Target, a Panacea domain-containing protein from Helicobacter pylori: MKALDAAKILINLSLDNQKPITNLKLQKMLYIAQAESDSKLIKEDFQAWDYGPVIPDVYRNFCINGSTPITKREEIPNNKYRII

Starting binder, a nanobody (VHH): QVQLVESGGGSVQAGGSLRLSCAASGYDLGEMAFAWFRQAPGKGDERVAVILPVLGVTNYADSVKGRFTISQDNAKNTVYLQMNSLKPEDTALYYCASRDFDDGSRDYDNWGQGTQVTVSS

This is the structural model for those sequences.
Amino acid sequence: MKALDAAKILINLSLDNQKPITNLKLQKMLYIAQAESDSKLIKEDFQAWDYGPVIPDVYRNFCINGSTPITKREEIPNNKYRII
Amino acid sequence: QVQLVESGGGSVQAGGSLRLSCAASGYDLGEMAFAWFRQAPGKGDERVAVILPVLGVTNYADSVKGRFTISQDNAKNTVYLQMNSLKPEDTALYYCASRDFDDGSRDYDNWGQGTQVTVSS
């Protein structure tokens, strides 16, 4: 799947749990999900940044939040991903 | 707190099948991965299967790929491991685990007590 779509799913999960996450935490969660999938889940490559592995397009999409938690719910096309 | 209780273990002849269940209570939407591990005598732990329910992903160890299937029933808060074509080498204590990565940890932080699977030749 695209990294941004996985990111939006994780953001919405964090909001459903009432535990909003920062952009940096989102990157760590994406990295864990990729590792658990044996590097098969996410199409884009991680880059090594000073704070750890990052997908630049995802980071840029949410960088307006700075270091504060992401509170805006994302729109995800339901027909694009199966949740079973 | 998520609590995990395994069931479905037992003895079976080689070539047989078993279905393990991992009943989760106190299910937290922050839990992202559920896994089955096994520990055979004299060996370290092996993660045999993982499911990422929110992302719809499953992954398997090469040693069980094509024979084992991990699945989830959200209505029952239960994760299953269907084990087919069992071999004596599959004899182990099987246990499920879950992880919440809200704190950035890579470690599994909830563990069941395990259920014994014994495969006789």

Residues are numbered sequentially along each chain, without an antibody numbering scheme. The site is largely helical. Initially, binder Leu55 in CDR2 rests on target Ala6, Ile9 and Leu41, while binder Arg47, Arg99 and Tyr108 engage target Glu36. CDR1 reaches target Asn17, and CDR3 meets target Leu10, Lys19, Lys25 and Met29.

All structures and binding outcomes here are computed, and none is measured. Each mutant is built on and compared with the incumbent, the best design so far.

## Mutant 1

The predicted change in binding for Leu55His is a large decrease. Leucine lies against the nonpolar side chains of target Ala6, Ile9 and Leu41, whereas histidine yields no reliable pose. Its polar ring probably suits this greasy patch poorly. The swap is dropped.

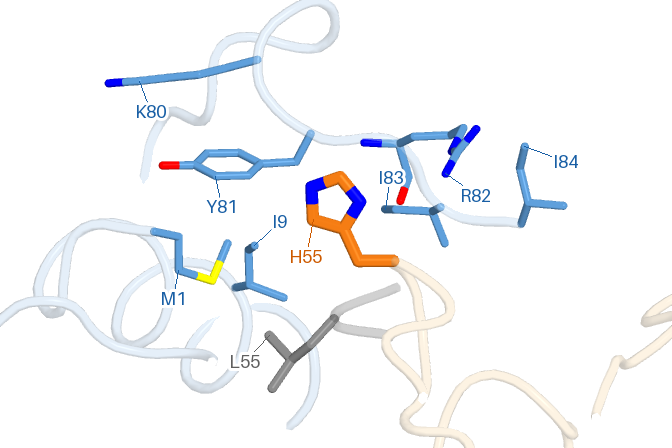
Leu55His is laid onto the incumbent's pose near target Met1, Ile9 and Ile84, with the old side chain gray, the new one orange and target residues blue. Dashes in these pictures mark polar contacts in a single prediction; the text follows the consensus of the predictions, so the two can differ.

## Mutant 2

Under Leu29Met, Val50Leu and Leu55Asn, predicted binding is severely impaired. The original residues respectively make a backbone hydrogen bond to target Asn17, graze target Glu36 and cover the nonpolar patch. The mutant cannot be placed with confidence and is discarded. Polar Asn55 is a plausible cause, though it is not tested alone.

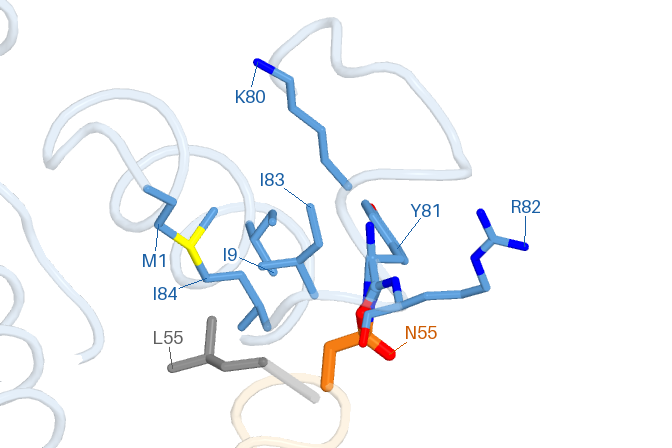
Leu55Asn is shown with target Met1, Ile9, Ile83 and Ile84.

## Mutant 3

As a result of Leu29Trp, modelled affinity is essentially neither gained nor lost. This CDR1 position trades its backbone hydrogen bond to target Asn17 for packing against target Ser14, Asn17, Lys19, Ile21 and Met29. The broader contact may merely offset the lost bond, and the incumbent stays.

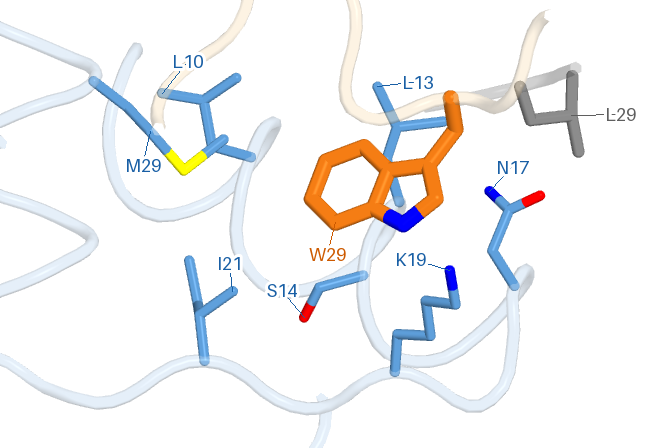
Leu29Trp is shown with target Ser14, Asn17, Lys19, Ile21 and Met29.

## Mutant 4

With Asp28Glu, Leu55Lys and Asn59Ile, interaction with the target is predicted to be strongly disfavoured. Binder Asp28 only brushes target Asn17 and Lys19, but binder Asn59 hydrogen-bonds to the backbone of target Glu36, which an isoleucine side chain cannot do. Lysine also brings a charge to the nonpolar patch. Either could explain the lack of a dependable pose, and none of the swaps is kept.

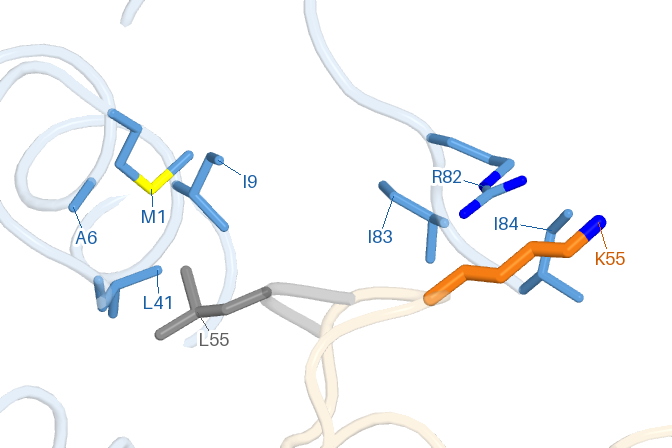
Leu55Lys is laid onto the incumbent's pose beside target Ala6, Ile9 and Leu41.

## Mutant 5

Asp102Gln is predicted to leave binding about unchanged. This CDR3 residue gives up a salt bridge to target Lys19, retains its backbone hydrogen bond to target Lys25 and now packs against target Met29. The charge pair appears replaceable, but the incumbent stands.

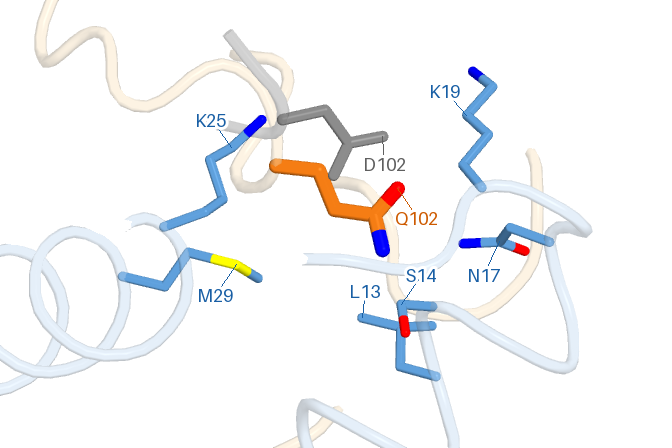
Asp102Gln is shown with target Lys19, Lys25 and Met29.

## Mutant 6

For Asp103Asn, the computed change in binding is negligible. Both side chains only skim target Lys25, so the charge here probably contributes little. The binder keeps Asp103.

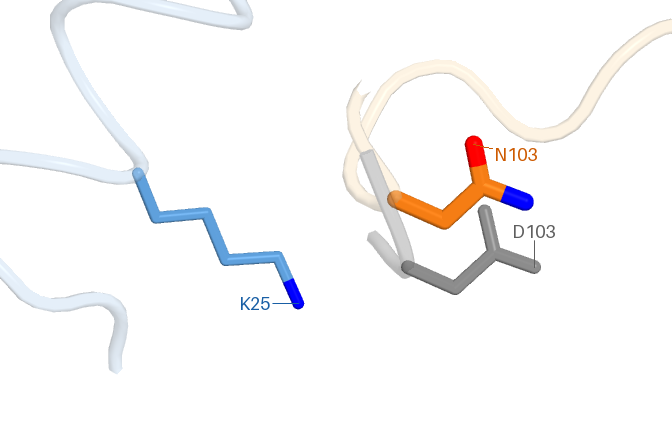
Asp103Asn is shown with target Lys25.

## Mutant 7

Predicted binding under Gly30Pro, Leu55Val and Asp102Tyr is impaired. No trustworthy pose emerges. Proline restricts the CDR1 backbone near target Asn17, valine has less reach into the nonpolar patch, and tyrosine cannot form the salt bridge to target Lys19. These effects are not separable here, and the set is dropped.

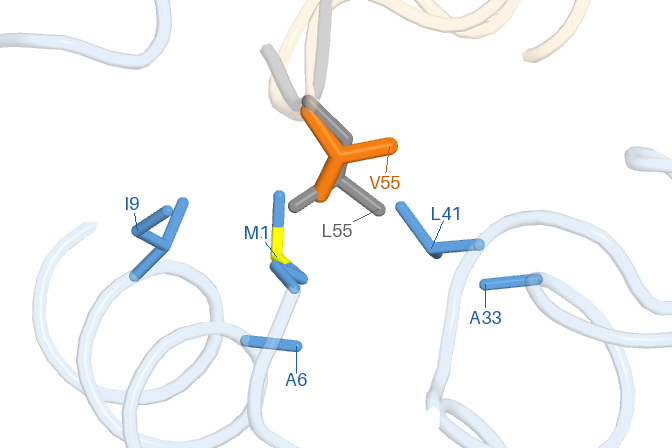
Leu55Val is shown with target Ala6, Ile9 and Leu41.

## Mutant 8

With Asp102Tyr alone, expected affinity is about level. Tyrosine keeps the backbone bond to target Lys25 and replaces the salt bridge with packing on target Ser14 and Met29, while binder Phe101 gains contact with target Ala33. This points to Pro30 or Val55 as the likelier problem in mutant 7. The incumbent is retained.

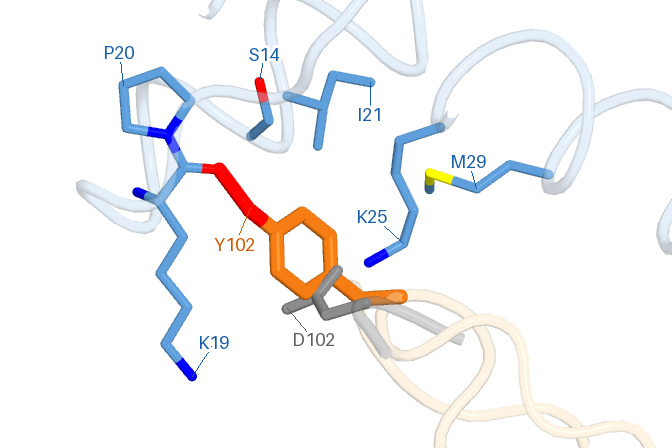
Asp102Tyr is shown with target Ser14, Lys19, Lys25 and Met29.

## Mutant 9

Under Leu29Tyr, the modelled interaction is favoured. Unlike tryptophan, tyrosine preserves the backbone bond to target Asn17 while adding packing, here against target Asp16 and Asn17. Binder Phe101 gains a backbone hydrogen bond to target Lys25, and binder Lys65 no longer sits near the like charge of target Lys40. Any of these may help, and this mutant becomes the incumbent.

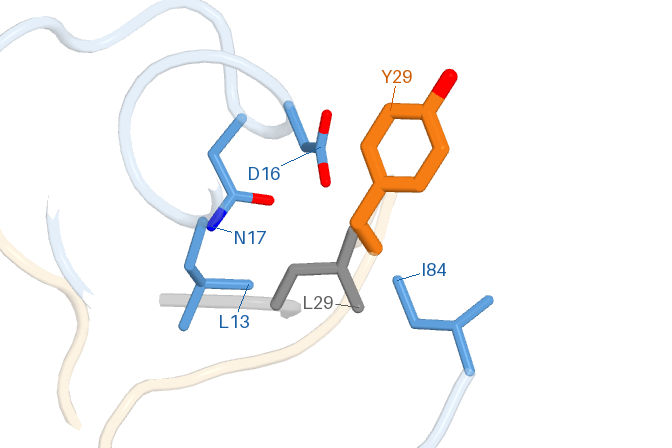
Leu29Tyr is shown with target Leu13, Asp16 and Asn17.

## Mutant 10

Together, Gly30Leu, Leu55Phe and Phe101Leu are predicted to strengthen binding greatly. The pose shifts. Binder Phe55 adds target Met1 to the Ala6, Ile9, Leu10 and Leu41 that leucine covers in the incumbent. Binder position 30 exchanges a backbone bond to target Asn17 for packing on target Leu13, and binder Glu31 now touches Leu13 and hydrogen-bonds to Asn17.

Binder position 101 largely withdraws, giving up target Leu10, Leu13, Ser14 and Lys25, and binder Tyr29 leaves target Asp16. Fuller coverage of the nonpolar surface plausibly outweighs these losses, although no swap can be credited individually. All three are carried forward.

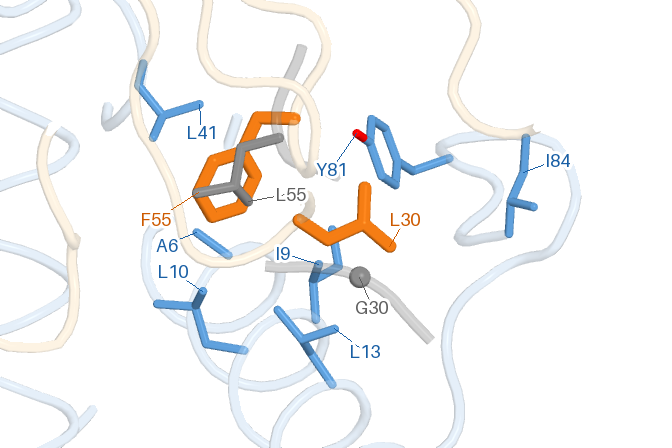
Leu55Phe and Gly30Leu are shown with target Ala6, Ile9, Leu10, Leu13 and Leu41.

## Mutant 11

The predicted effect of Leu30Ile, Phe55Gln and Tyr108Arg is a large decrease in binding. Binder Ile30 still meets target Leu13, but Gln55 retains only target Ile9 from the patch. Arg108 loses tyrosine's hydrogen bond and packing with target Glu36, despite its complementary charge. The pose moves, and binder Glu31 loses its bond to target Asn17. The losses at 55 and 108 are the likeliest causes, and the incumbent stays.

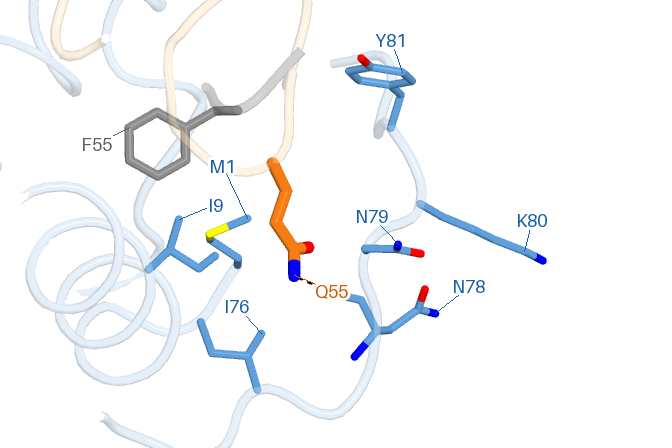
Phe55Gln is shown with target Met1, Ile9 and Tyr81.

## Mutant 12

Binding under Gly104Asp is predicted to be preserved. Glycine scarcely reaches target Ile32, whereas aspartate forms a salt bridge with target Lys28. Such a pair may gain little over contact with water, and the swap is not adopted.

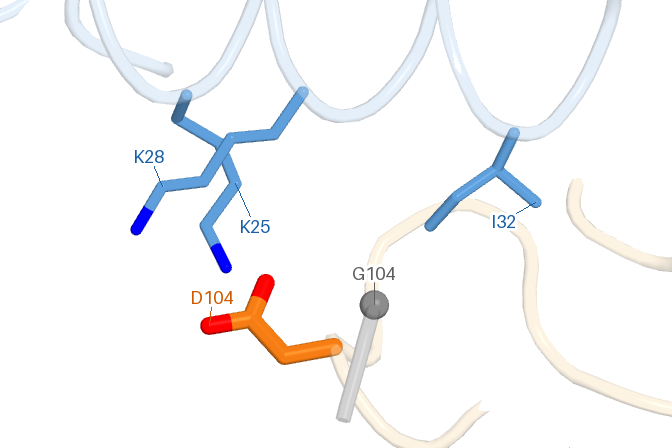
Gly104Asp is shown with target Lys25, Lys28 and Ile32.

## Mutant 13

As a result of Asp28Tyr, Val57Pro and Asp102Tyr, computed affinity falls. Binder position 28 loses a hydrogen bond to target Asn17, and proline abandons valine's packing on target Ser37 and Leu41. Binder Tyr102 adds packing on target Ser14, Lys19, Ile21 and Met29 and a bond to the Lys19 backbone. Since that swap is neutral in an earlier background, suspicion falls on the other two. All are discarded.

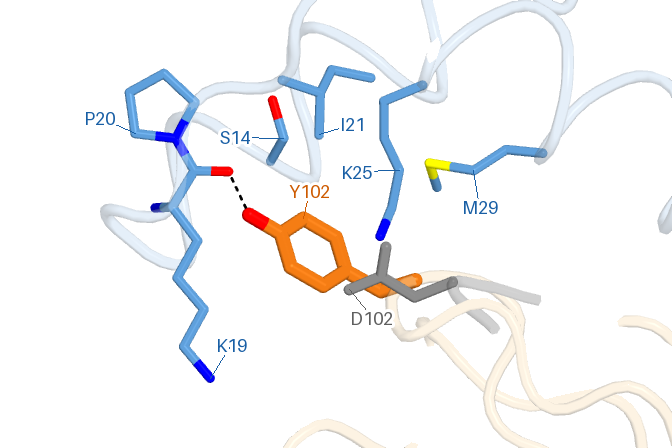
Asp102Tyr is shown with target Ser14, Lys19, Ile21, Lys25 and Met29.

## Mutant 14

With Asp100Arg, interaction with the target is predicted to be favoured. Aspartate in this CDR3 position only grazes target Ile32, while arginine lies near the like charge of target Lys19. Binder Asn74 gains a hydrogen bond to the backbone of target Ile84, but binder Asp107 approaches another like charge, target Glu36. The contacts do not readily explain the gain. This mutant becomes the incumbent.

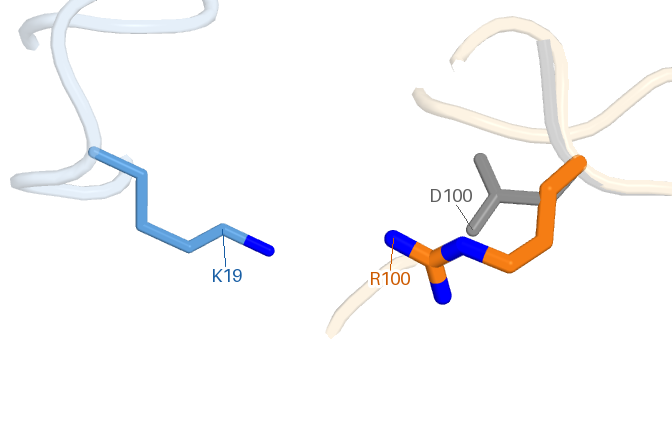
Asp100Arg is shown with target Lys19.

## Mutant 15

Asp28Thr, Val57Ser and Gly104Asp are predicted to leave binding much the same. Threonine forfeits a salt bridge to target Lys19, serine loosens contact with target Ser37 and Leu41, and aspartate packs on target Ile32. The bond from binder Asn74 also disappears. These contacts seem dispensable, unless the changes offset one another. The incumbent stands.

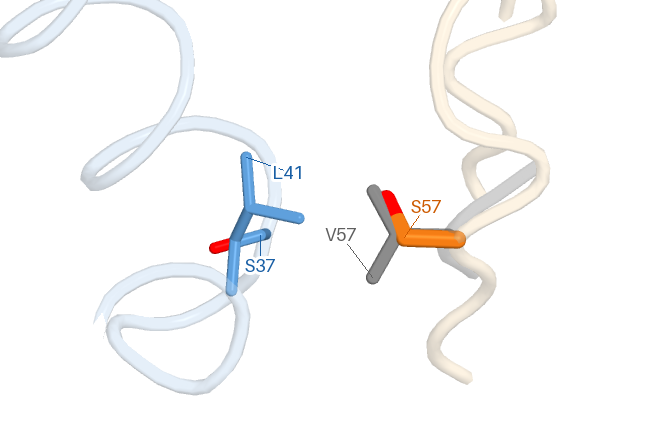
Val57Ser is shown with target Ser37 and Leu41.

## Mutant 16

For Tyr29Ile, the modelled change in binding is negligible. Neither residue holds a lasting target contact in the current pose, so the earlier advantage of tyrosine may no longer apply. Binder Asn74 again loses its bond without evident cost. Tyr29 is retained.

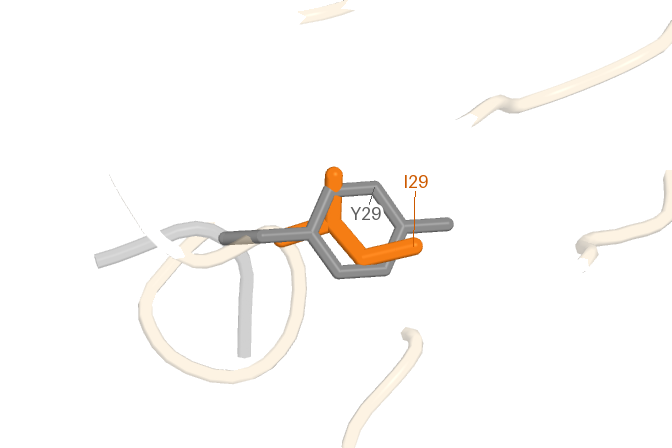
Tyr29Ile is shown with no target residue near enough to draw.

## Mutant 17

Predicted binding under Leu30Phe is impaired. Phenylalanine keeps target Leu13 and adds target Ser14, Asn17, Lys19 and Met29. However, binder Glu31 loses its packing on target Leu13 and its hydrogen bond to target Asn17, which suggests that the ring displaces a useful neighbour. Leucine stays.

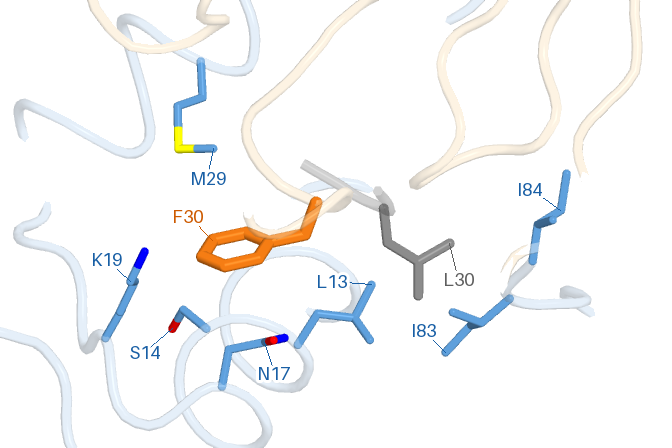
Leu30Phe is shown with target Leu13, Ser14, Asn17, Lys19 and Met29.

## Final design

The best design is mutant 14, which carries Leu29Tyr, Gly30Leu, Leu55Phe, Asp100Arg and Phe101Leu. Its interface is modelled with confidence, and it is predicted to bind far better than the starting nanobody.

Final sequence: QVQLVESGGGSVQAGGSLRLSCAASGYDYLEMAFAWFRQAPGKGDERVAVILPVFGVTNYADSVKGRFTISQDNAKNTVYLQMNSLKPEDTALYYCASRRLDDGSRDYDNWGQGTQVTVSS

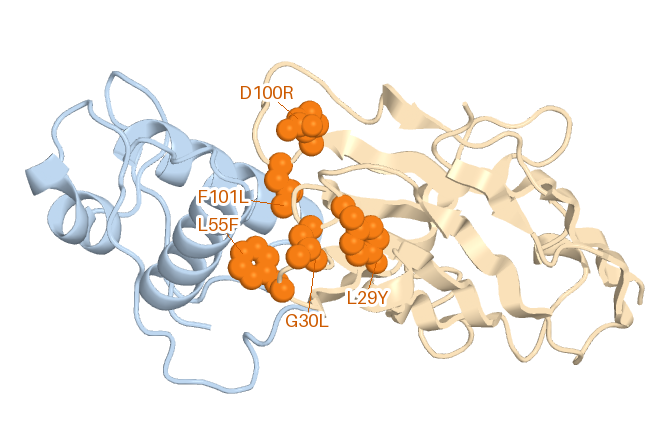
The final complex is shown with the target pale blue, the binder pale orange and side chains that differ from the start as orange spheres.

## What the predictions favour

The predictions favour a large hydrophobic side chain at binder position 55, with phenylalanine spanning target Met1, Ala6, Ile9, Leu10 and Leu41. Every mutant with a polar, charged or smaller residue there fares worse, though only histidine is tested alone. At binder position 30, leucine suits target Leu13 and leaves room for binder Glu31 to engage target Asn17 and Lys19.

Target Glu36 is held by salt bridges from binder Arg47 and Arg99 and by hydrogen bonds from binder Tyr108 and Asn59. These seem worth preserving, although none is probed in isolation. Arginine is preferred to aspartate at binder position 100, for unclear reasons.

The models argue against polarity at binder position 55, a bulky ring at 30 and, more tentatively, proline at 30 or 57. Binder positions 102 to 104 tolerate the single swaps tried, but extra packing or a new salt bridge there brings no predicted gain.